Substitutions in a minibinder against Polaribacter DNA topoisomerase IV

Our target is DNA topoisomerase IV from Polaribacter: MKKFYFLLAILCSFALMSSSSKKDCTILKNNTFSYKNGSNNVVVIFKENKHVEYHNKRKHFIKSDIEWINDCEYYLIIQESTLPNFPFKMGTRMHIKVDKVRGKKIYYTSTLGGRSWEGRLTKAKQANYE

We start from this minibinder: MTEEEKLEKQKEILKKALKENPDFAGDKYKFRLEDPEDDDDDAIGIATIDFANGKIVRFEVPNSLFESLSQTFRFLIAQ

The predicted pose of the binder on its target:
């Protein structure tokens, strides 16, 4: 079964090369993603230096500016929110670092002050969330 | 059990963990997700909370609920 060992060796090599090289975080640029929040499918739109989350079938939103540090790391600076009981002040700078990109899934760590949380986005089809 | 009922149970576990581990000076929490490699909604992952005092709380979470639980944590700690 040389083909089996060959496939295993290729997969291992790709994993090592991927983990030792730059993540493809450019997927974030000018693309649309989603995440679930209960029964709501939150739509997240990156467009140039603007970031919008649409909640509750676009009834509510969070609008932020993006300050890019590099392709995989940025601040979201919250500019406006219509979410009920939104706990962050306008102007809050939330640090985001992408930890891993796996297919359509983006895993990230958000940090604010001494607190951090990991999250996940799924790349969505662009036209479906305008 | 509905997805909503599953989520509420997961939120109760998260809230209990936060309540039982009260804030210390320097209030440093990490919420981590150990993703199952299987994308199936029923695949089981692990949520982990690292508290500033070094205590760690871990619990199982269905893959379909990871994002909701992460957002719940985000809002709970923002105060």
């Amino acid at each position: 079964m040389k083909k089996f060992y060959f496939l295993l060796a290729i997969l291992c090599s790709f994993a090592l090369m991927s983990s030792s090289s730059k993540k493809d975080c450019t997927i974030l640029k000018n693309n649309t993603f989603s995440y679930k929040n209960g029964s709501n499918n939150v739509v997240v739109i990156f467009k140039e230096n603007k970031h919008v989350e649409y909640h509750n079938k676009r009834k509510h939103f969070i609008k932020s500016d993006i300050e890019w540090i590099n392709d995989c790391e940025y601040y979201l600076i919250i500019q406006e929110s219509t979410l009920p009981n939104f706990p962050f002040k306008m102007g809050t700078r939330m640090h985001i670092k992408v930890d891993k990109v796996r297919g359509k899934k983006i895993y990230y760590t958000s940090t604010l002050g001494g607190r951090s949380w990991e999250g996940r986005l799924t790349k969505a089809k662009q036209a479906n969330y305008e | 059990m509905t997805e909503e009922e599953k989520l509420e149970k997961q939120k109760e576990i998260l809230k209990k963990a936060l309540k039982e581990n009260p804030d210390f000076a320097g209030d440093k929490y990490k919420f981590r997700l150990e993703d199952p490699e299987d994308d199936d909604d029923d695949a089981i992952g692990i949520a982990t909370i690292d508290f500033a005092n070094g205590k760690i709380v871990r619990f199982e979470v269905p893959n379909s609920l990871f994002e909701s639980l992460s957002q719940t944590f985000r809002f709970l700690i923002a105060q």

Every structure and effect described here comes from computational prediction rather than measurement.

After Lys28Arg/Phe31Asp/Arg32Pro, in the binder's first strand, predicted affinity is far lower. Phe31 lies against target Trp117 and pairs its backbone with target Ser116 and Glu118. In the mutant these contacts disappear and the binder shifts. Disrupted strand pairing is a plausible cause, though we cannot single out one substitution.

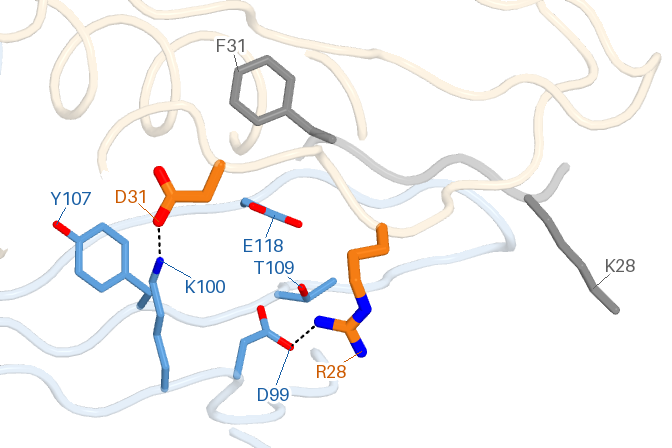
Phe31Asp and Lys28Arg near target Tyr107 and Glu118, with old side chains gray, new ones orange and target residues blue. In every panel, a dashed line is a polar contact in that particular model; some don't hold up in repeat predictions, and the text doesn't count them.

Under Glu67Lys, in the second helix, modelled binding is much worse. The glutamate forms a salt bridge with target Arg120 and a hydrogen bond to the backbone of target Lys36. Lysine probably turns attraction into repulsion, and the mutant cannot be placed reliably.

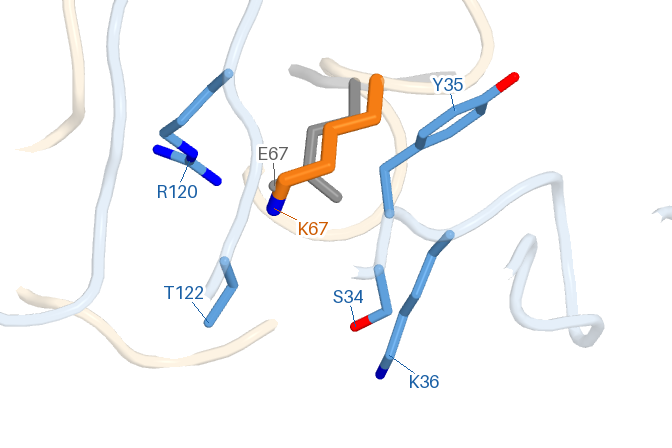
Glu67Lys beside target Tyr35, Lys36 and Arg120.

Scoring Asp27Val/Tyr29Phe/Arg58Glu suggests far better predicted binding, and this mutant becomes the parent sequence, the one we build on. Where Asp27 only grazed the target from a loop, Val27 rests against target Arg115 and pairs backbones with Ser116. Phe29 takes over from Phe31, covering target Trp117 and pairing with Ser116 and Glu118. Position 58 makes no lasting contact either way. The strand has slipped by two residues, which may suit the target better, but the credit belongs to the set.

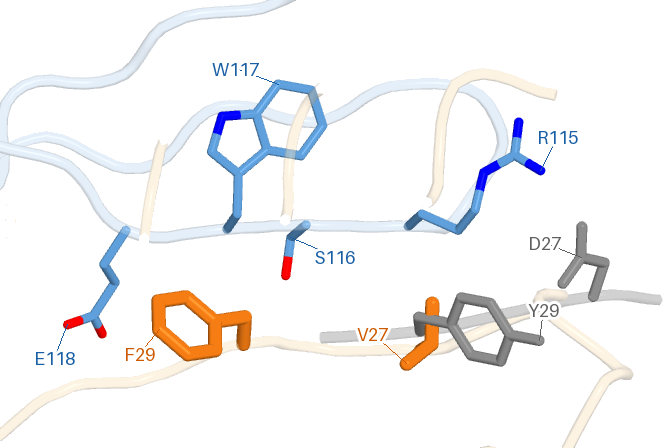
Tyr29Phe and Asp27Val along target Arg115, Ser116, Trp117 and Glu118.

After Ser68Tyr/Ser70Lys/Gln79Tyr, expected affinity falls sharply, and no convincing complex emerges. In the parent sequence, both helix serines hydrogen-bond to the target's backbone, Ser68 at Lys36 and Gly38, and Ser70 at Glu118, while Gln79 is peripheral. Larger side chains may not fit so close an approach.

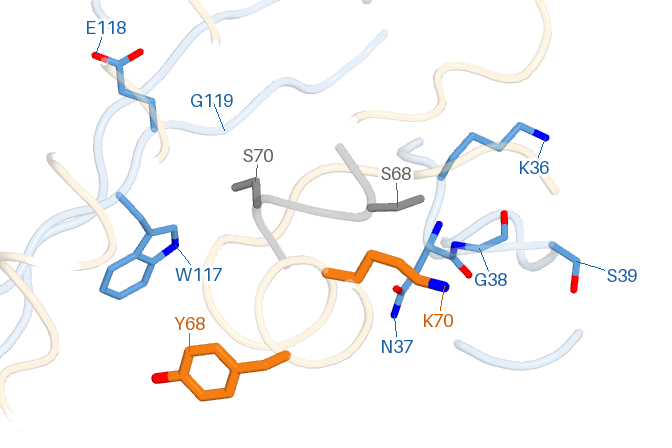
Ser68Tyr and Ser70Lys, overlaid on the parent pose near target Lys36, Gly38 and Glu118.

Under Gln71Val/Ile77Leu/Ala78Ser, predicted binding is far worse. Along the parent helix, Gln71 meets target Tyr35, Ile77 meets target Arg115 and Trp117, and Ala78 meets target Pro87 and Phe88. Altered shape or polarity could spoil any of these fits, and the mutant's placement is too uncertain to say which.

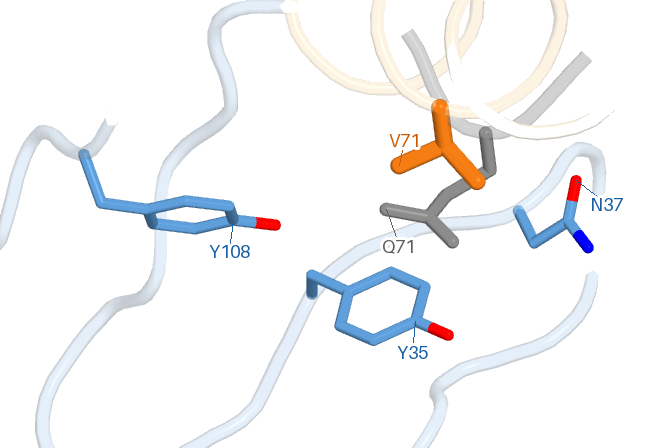
Gln71Val, overlaid on the parent pose near target Tyr35 and Asn37.

Scoring Leu7Gln/Lys28Asn/Ser70Arg suggests much poorer modelled binding, with no dependable arrangement. Leu7 and Lys28 only brush the target, so suspicion falls on losing the Ser70 hydrogen bond to target Glu118, although that change is not isolated.

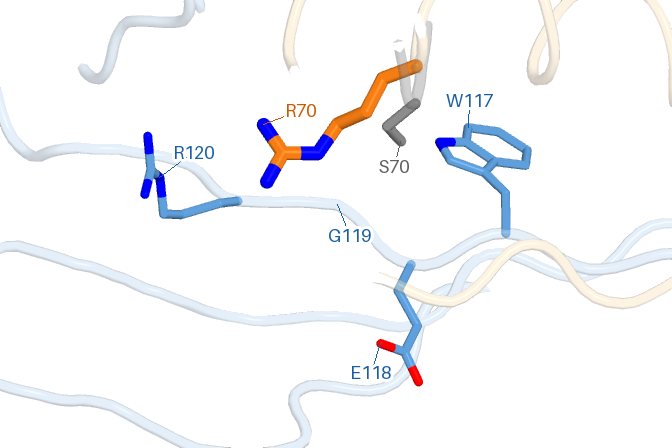
Ser70Arg beside target Glu118, Gly119 and Arg120.

After Gln71Gly, computed affinity is far lower, and the binder's position becomes uncertain. Glycine removes the side chain that leans on and hydrogen-bonds to target Tyr35, and it may also loosen the helix.

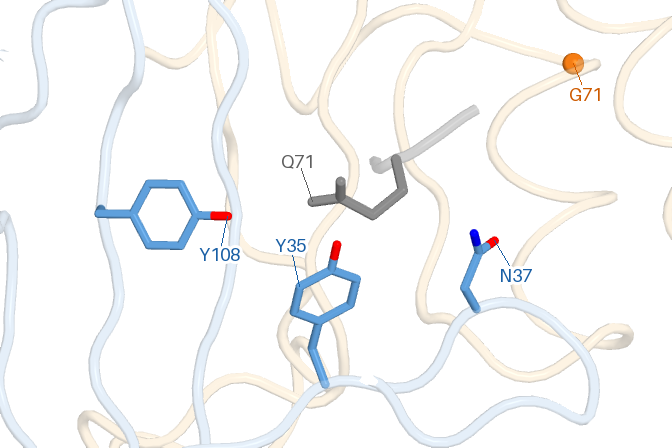
Gln71Gly, overlaid on the parent pose near target Tyr35 and Asn37.

Under Lys28Arg/Ser70Lys/Phe75Ala, modelled binding is much worse, with no clear docking. Besides replacing Ser70 again, we remove the Phe75 ring from a hydrophobic target loop comprising Leu83, Phe86, Pro87 and Phe88. Either loss could be enough.

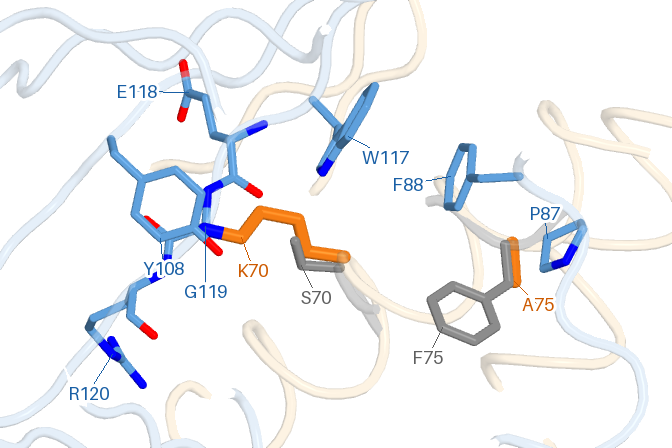
Phe75Ala and Ser70Lys, overlaid on the parent pose near target Pro87, Phe88 and Glu118.

Scoring Phe66Tyr suggests far poorer predicted binding. From the helix, Phe66 lies across target Glu118, Gly119 and Arg120. One added hydroxyl leaves us without a trustworthy complex, perhaps because this spot has no room or partner for a polar group.

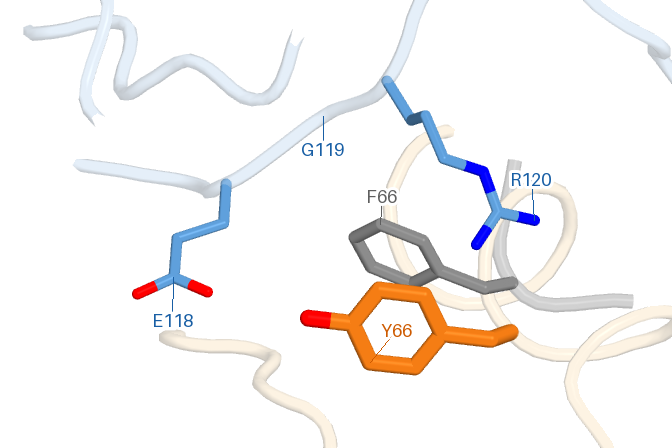
Phe66Tyr, overlaid on the parent pose near target Glu118, Gly119 and Arg120.

After Phe31Tyr, predicted affinity is higher, and the substitution joins the parent sequence. This strand position keeps its backbone hydrogen bond with target Glu118, while elsewhere binder Arg74 gains contact with target Met94. The tyrosine itself gains no new partner, so the contacts do not clearly explain the improvement.

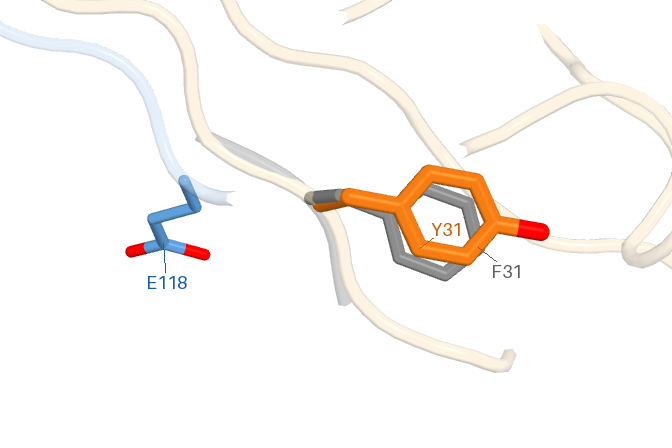
Phe31Tyr beside target Glu118.

Under Phe24Asp, predicted binding is essentially unaffected, and the parent sequence stays. This loop residue keeps its backbone hydrogen bond with target Arg115, but trades ring packing for a salt bridge with that arginine. The two interactions seem roughly interchangeable.

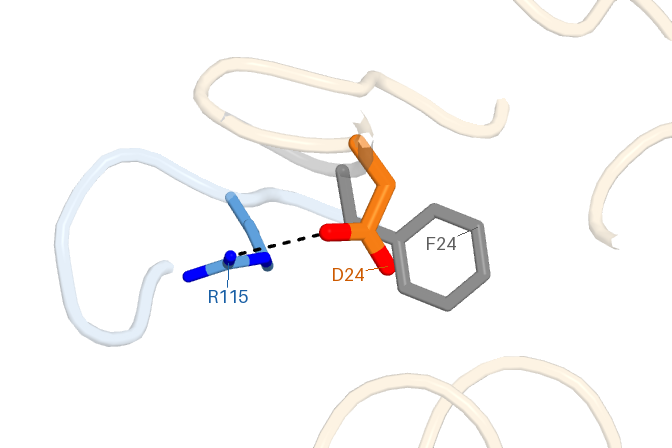
Phe24Asp beside target Arg115.

Scoring Ala25Ile/Lys30Phe/Phe75Trp suggests much poorer computed binding, and the mutant finds no reliable position. In the parent sequence, Ala25 skims target Arg115, Lys30 lies along target Glu118, and Phe75 fits the target's hydrophobic loop. Tryptophan may be too large there, or phenylalanine a poor neighbour for the glutamate.

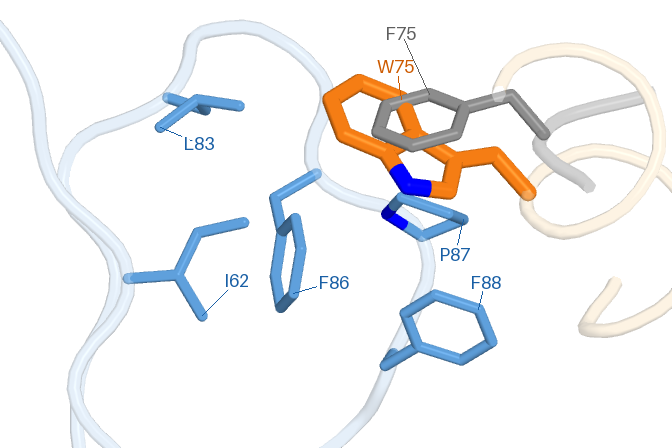
Phe75Trp among target Leu83, Phe86, Pro87 and Phe88.

After Asn63Asp, expected affinity is about the same, so asparagine stays. In the second helix, a hydrogen bond to target Arg120 becomes a salt bridge, while the backbone bond persists. The cost of stripping water from the new charge may offset the attraction.

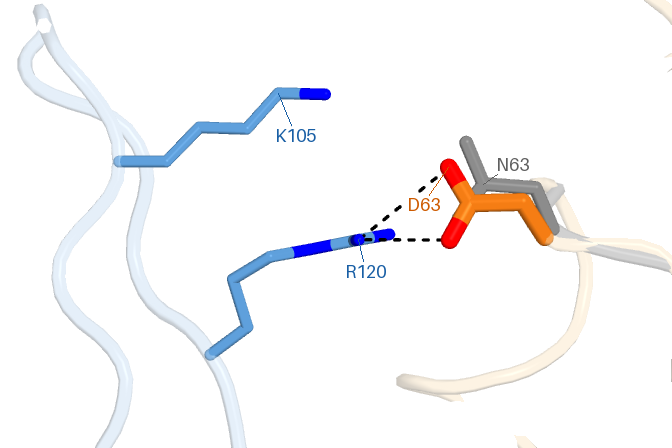
Asn63Asp near target Lys105 and Arg120.

Under Arg74Asp, computed binding is far worse, with no well-defined complex. Arg74 reaches from the helix across target Phe88, Met94 and Trp117 and forms a salt bridge with target Glu53. Aspartate is probably too short and polar for that surface, and may repel the glutamate.

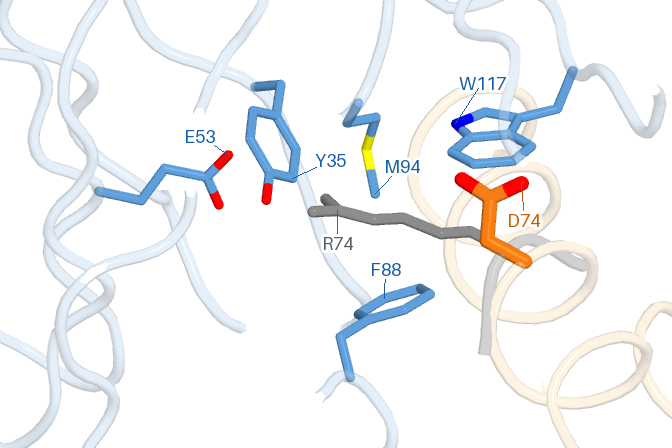
Arg74Asp, overlaid on the parent pose near target Glu53, Phe88 and Trp117.

Scoring Arg74Leu suggests roughly unchanged predicted binding, and the parent sequence keeps arginine. Leucine gives up the salt bridge but still touches target Phe88 and Trp117. So the positive charge appears dispensable when a suitable nonpolar side chain covers those rings.

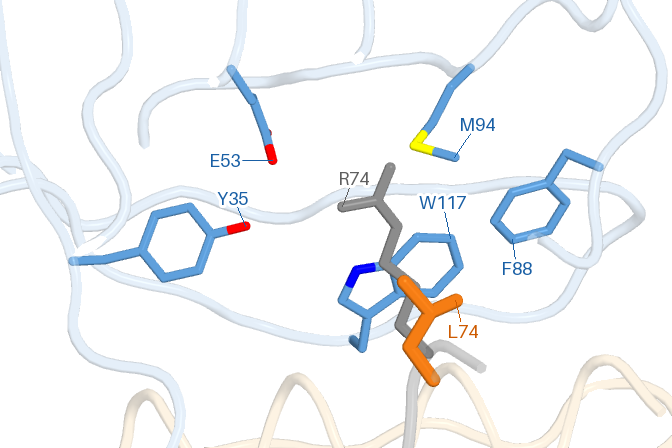
Arg74Leu near target Glu53, Phe88 and Trp117.

After Phe66Gln, modelled affinity is far lower. We lose the ring that covers target Glu118, Gly119 and Arg120, and can no longer say where the binder sits. Taken with the tyrosine mutant, this suggests that the spot prefers a flat, wholly nonpolar side chain.

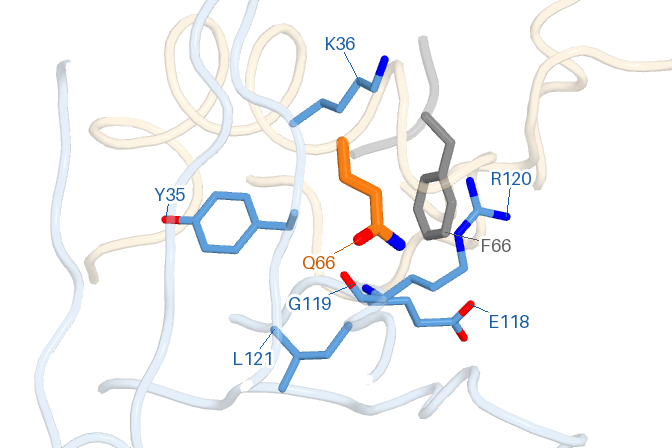
Phe66Gln, overlaid on the parent pose near target Glu118, Gly119 and Arg120.

Under Ala25Ile/Pro36Leu/Glu37Leu, all in binder loops, predicted binding is much worse. Pro36's backbone hydrogen bond and Glu37's salt bridge, both with target Arg102, vanish, although Leu36 reaches target Tyr107. Ile25 now pairs with target Ser116, while Phe29 loses that pairing and its contact with target Trp117. Either the slipped strand or the released loop could be responsible.

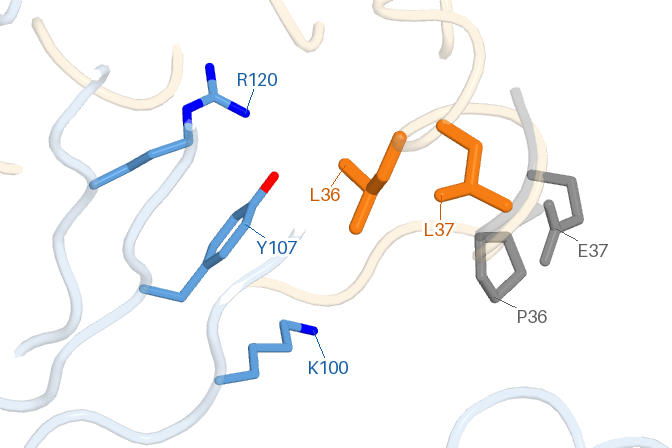
Pro36Leu and Glu37Leu near target Lys100, Tyr107 and Arg120, with the parent overlaid on the mutant's pose.

Scoring Val27Thr/Asn63Arg/Arg74Ile suggests far poorer modelled binding. Thr27 keeps the backbone pairing with target Ser116 but no longer rests against target Arg115. Arg63 loses the hydrogen bonds to target Arg120 and brings a like charge beside it. Ile74, much like leucine, touches target Phe88 and Trp117 without the salt bridge. Since leucine is tolerated there, repulsion at position 63 is a plausible culprit, but the three effects cannot be separated.

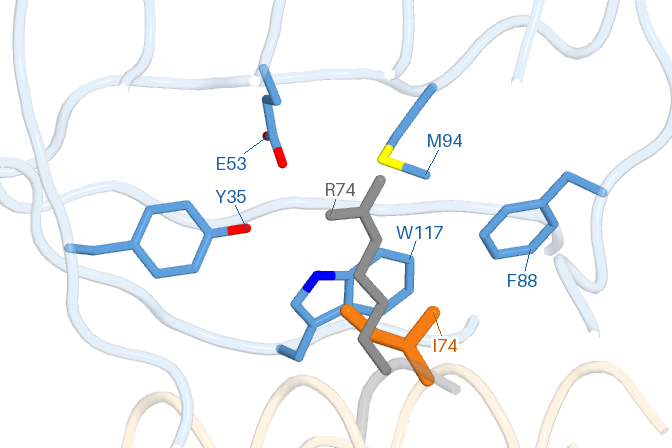
Arg74Ile near target Glu53, Phe88 and Trp117.

The best design overall carries Asp27Val/Tyr29Phe/Phe31Tyr/Arg58Glu and is predicted to bind far better than our starting sequence: MTEEEKLEKQKEILKKALKENPDFAGVKFKYRLEDPEDDDDDAIGIATIDFANGKIVEFEVPNSLFESLSQTFRFLIAQ

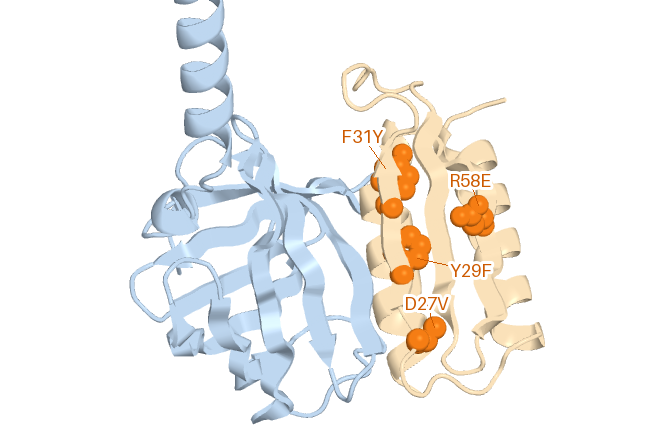
The whole final complex, with the target pale blue, the binder pale orange and the side chains that differ from the start as orange spheres.

The predictions favor a binder that holds this target with a strand and a helix together. On the strand side, they favor Val27 against target Arg115 and Phe29 over target Trp117, with backbones paired at target Ser116 and Glu118, and tyrosine at position 31. The binder's Pro36 and Glu37, which hold target Arg102, are probably worth keeping.

On the helix, they favor phenylalanine at 66, glutamate at 67 facing target Arg120, and glutamine at 71 against target Tyr35. Position 74 needs to cover target Phe88 and Trp117, with either arginine or leucine. Less directly, the combined substitutions point to small hydrogen-bonding serines at 68 and 70, and to phenylalanine at 75 against the target's hydrophobic loop. Positions 24 and 63 accept aspartate without gain. What the predictions would have us avoid is positive charge beside target Arg120, negative charge at 74, polar groups at 66, bulk in place of the serines, and anything that disturbs the favored strand pairing.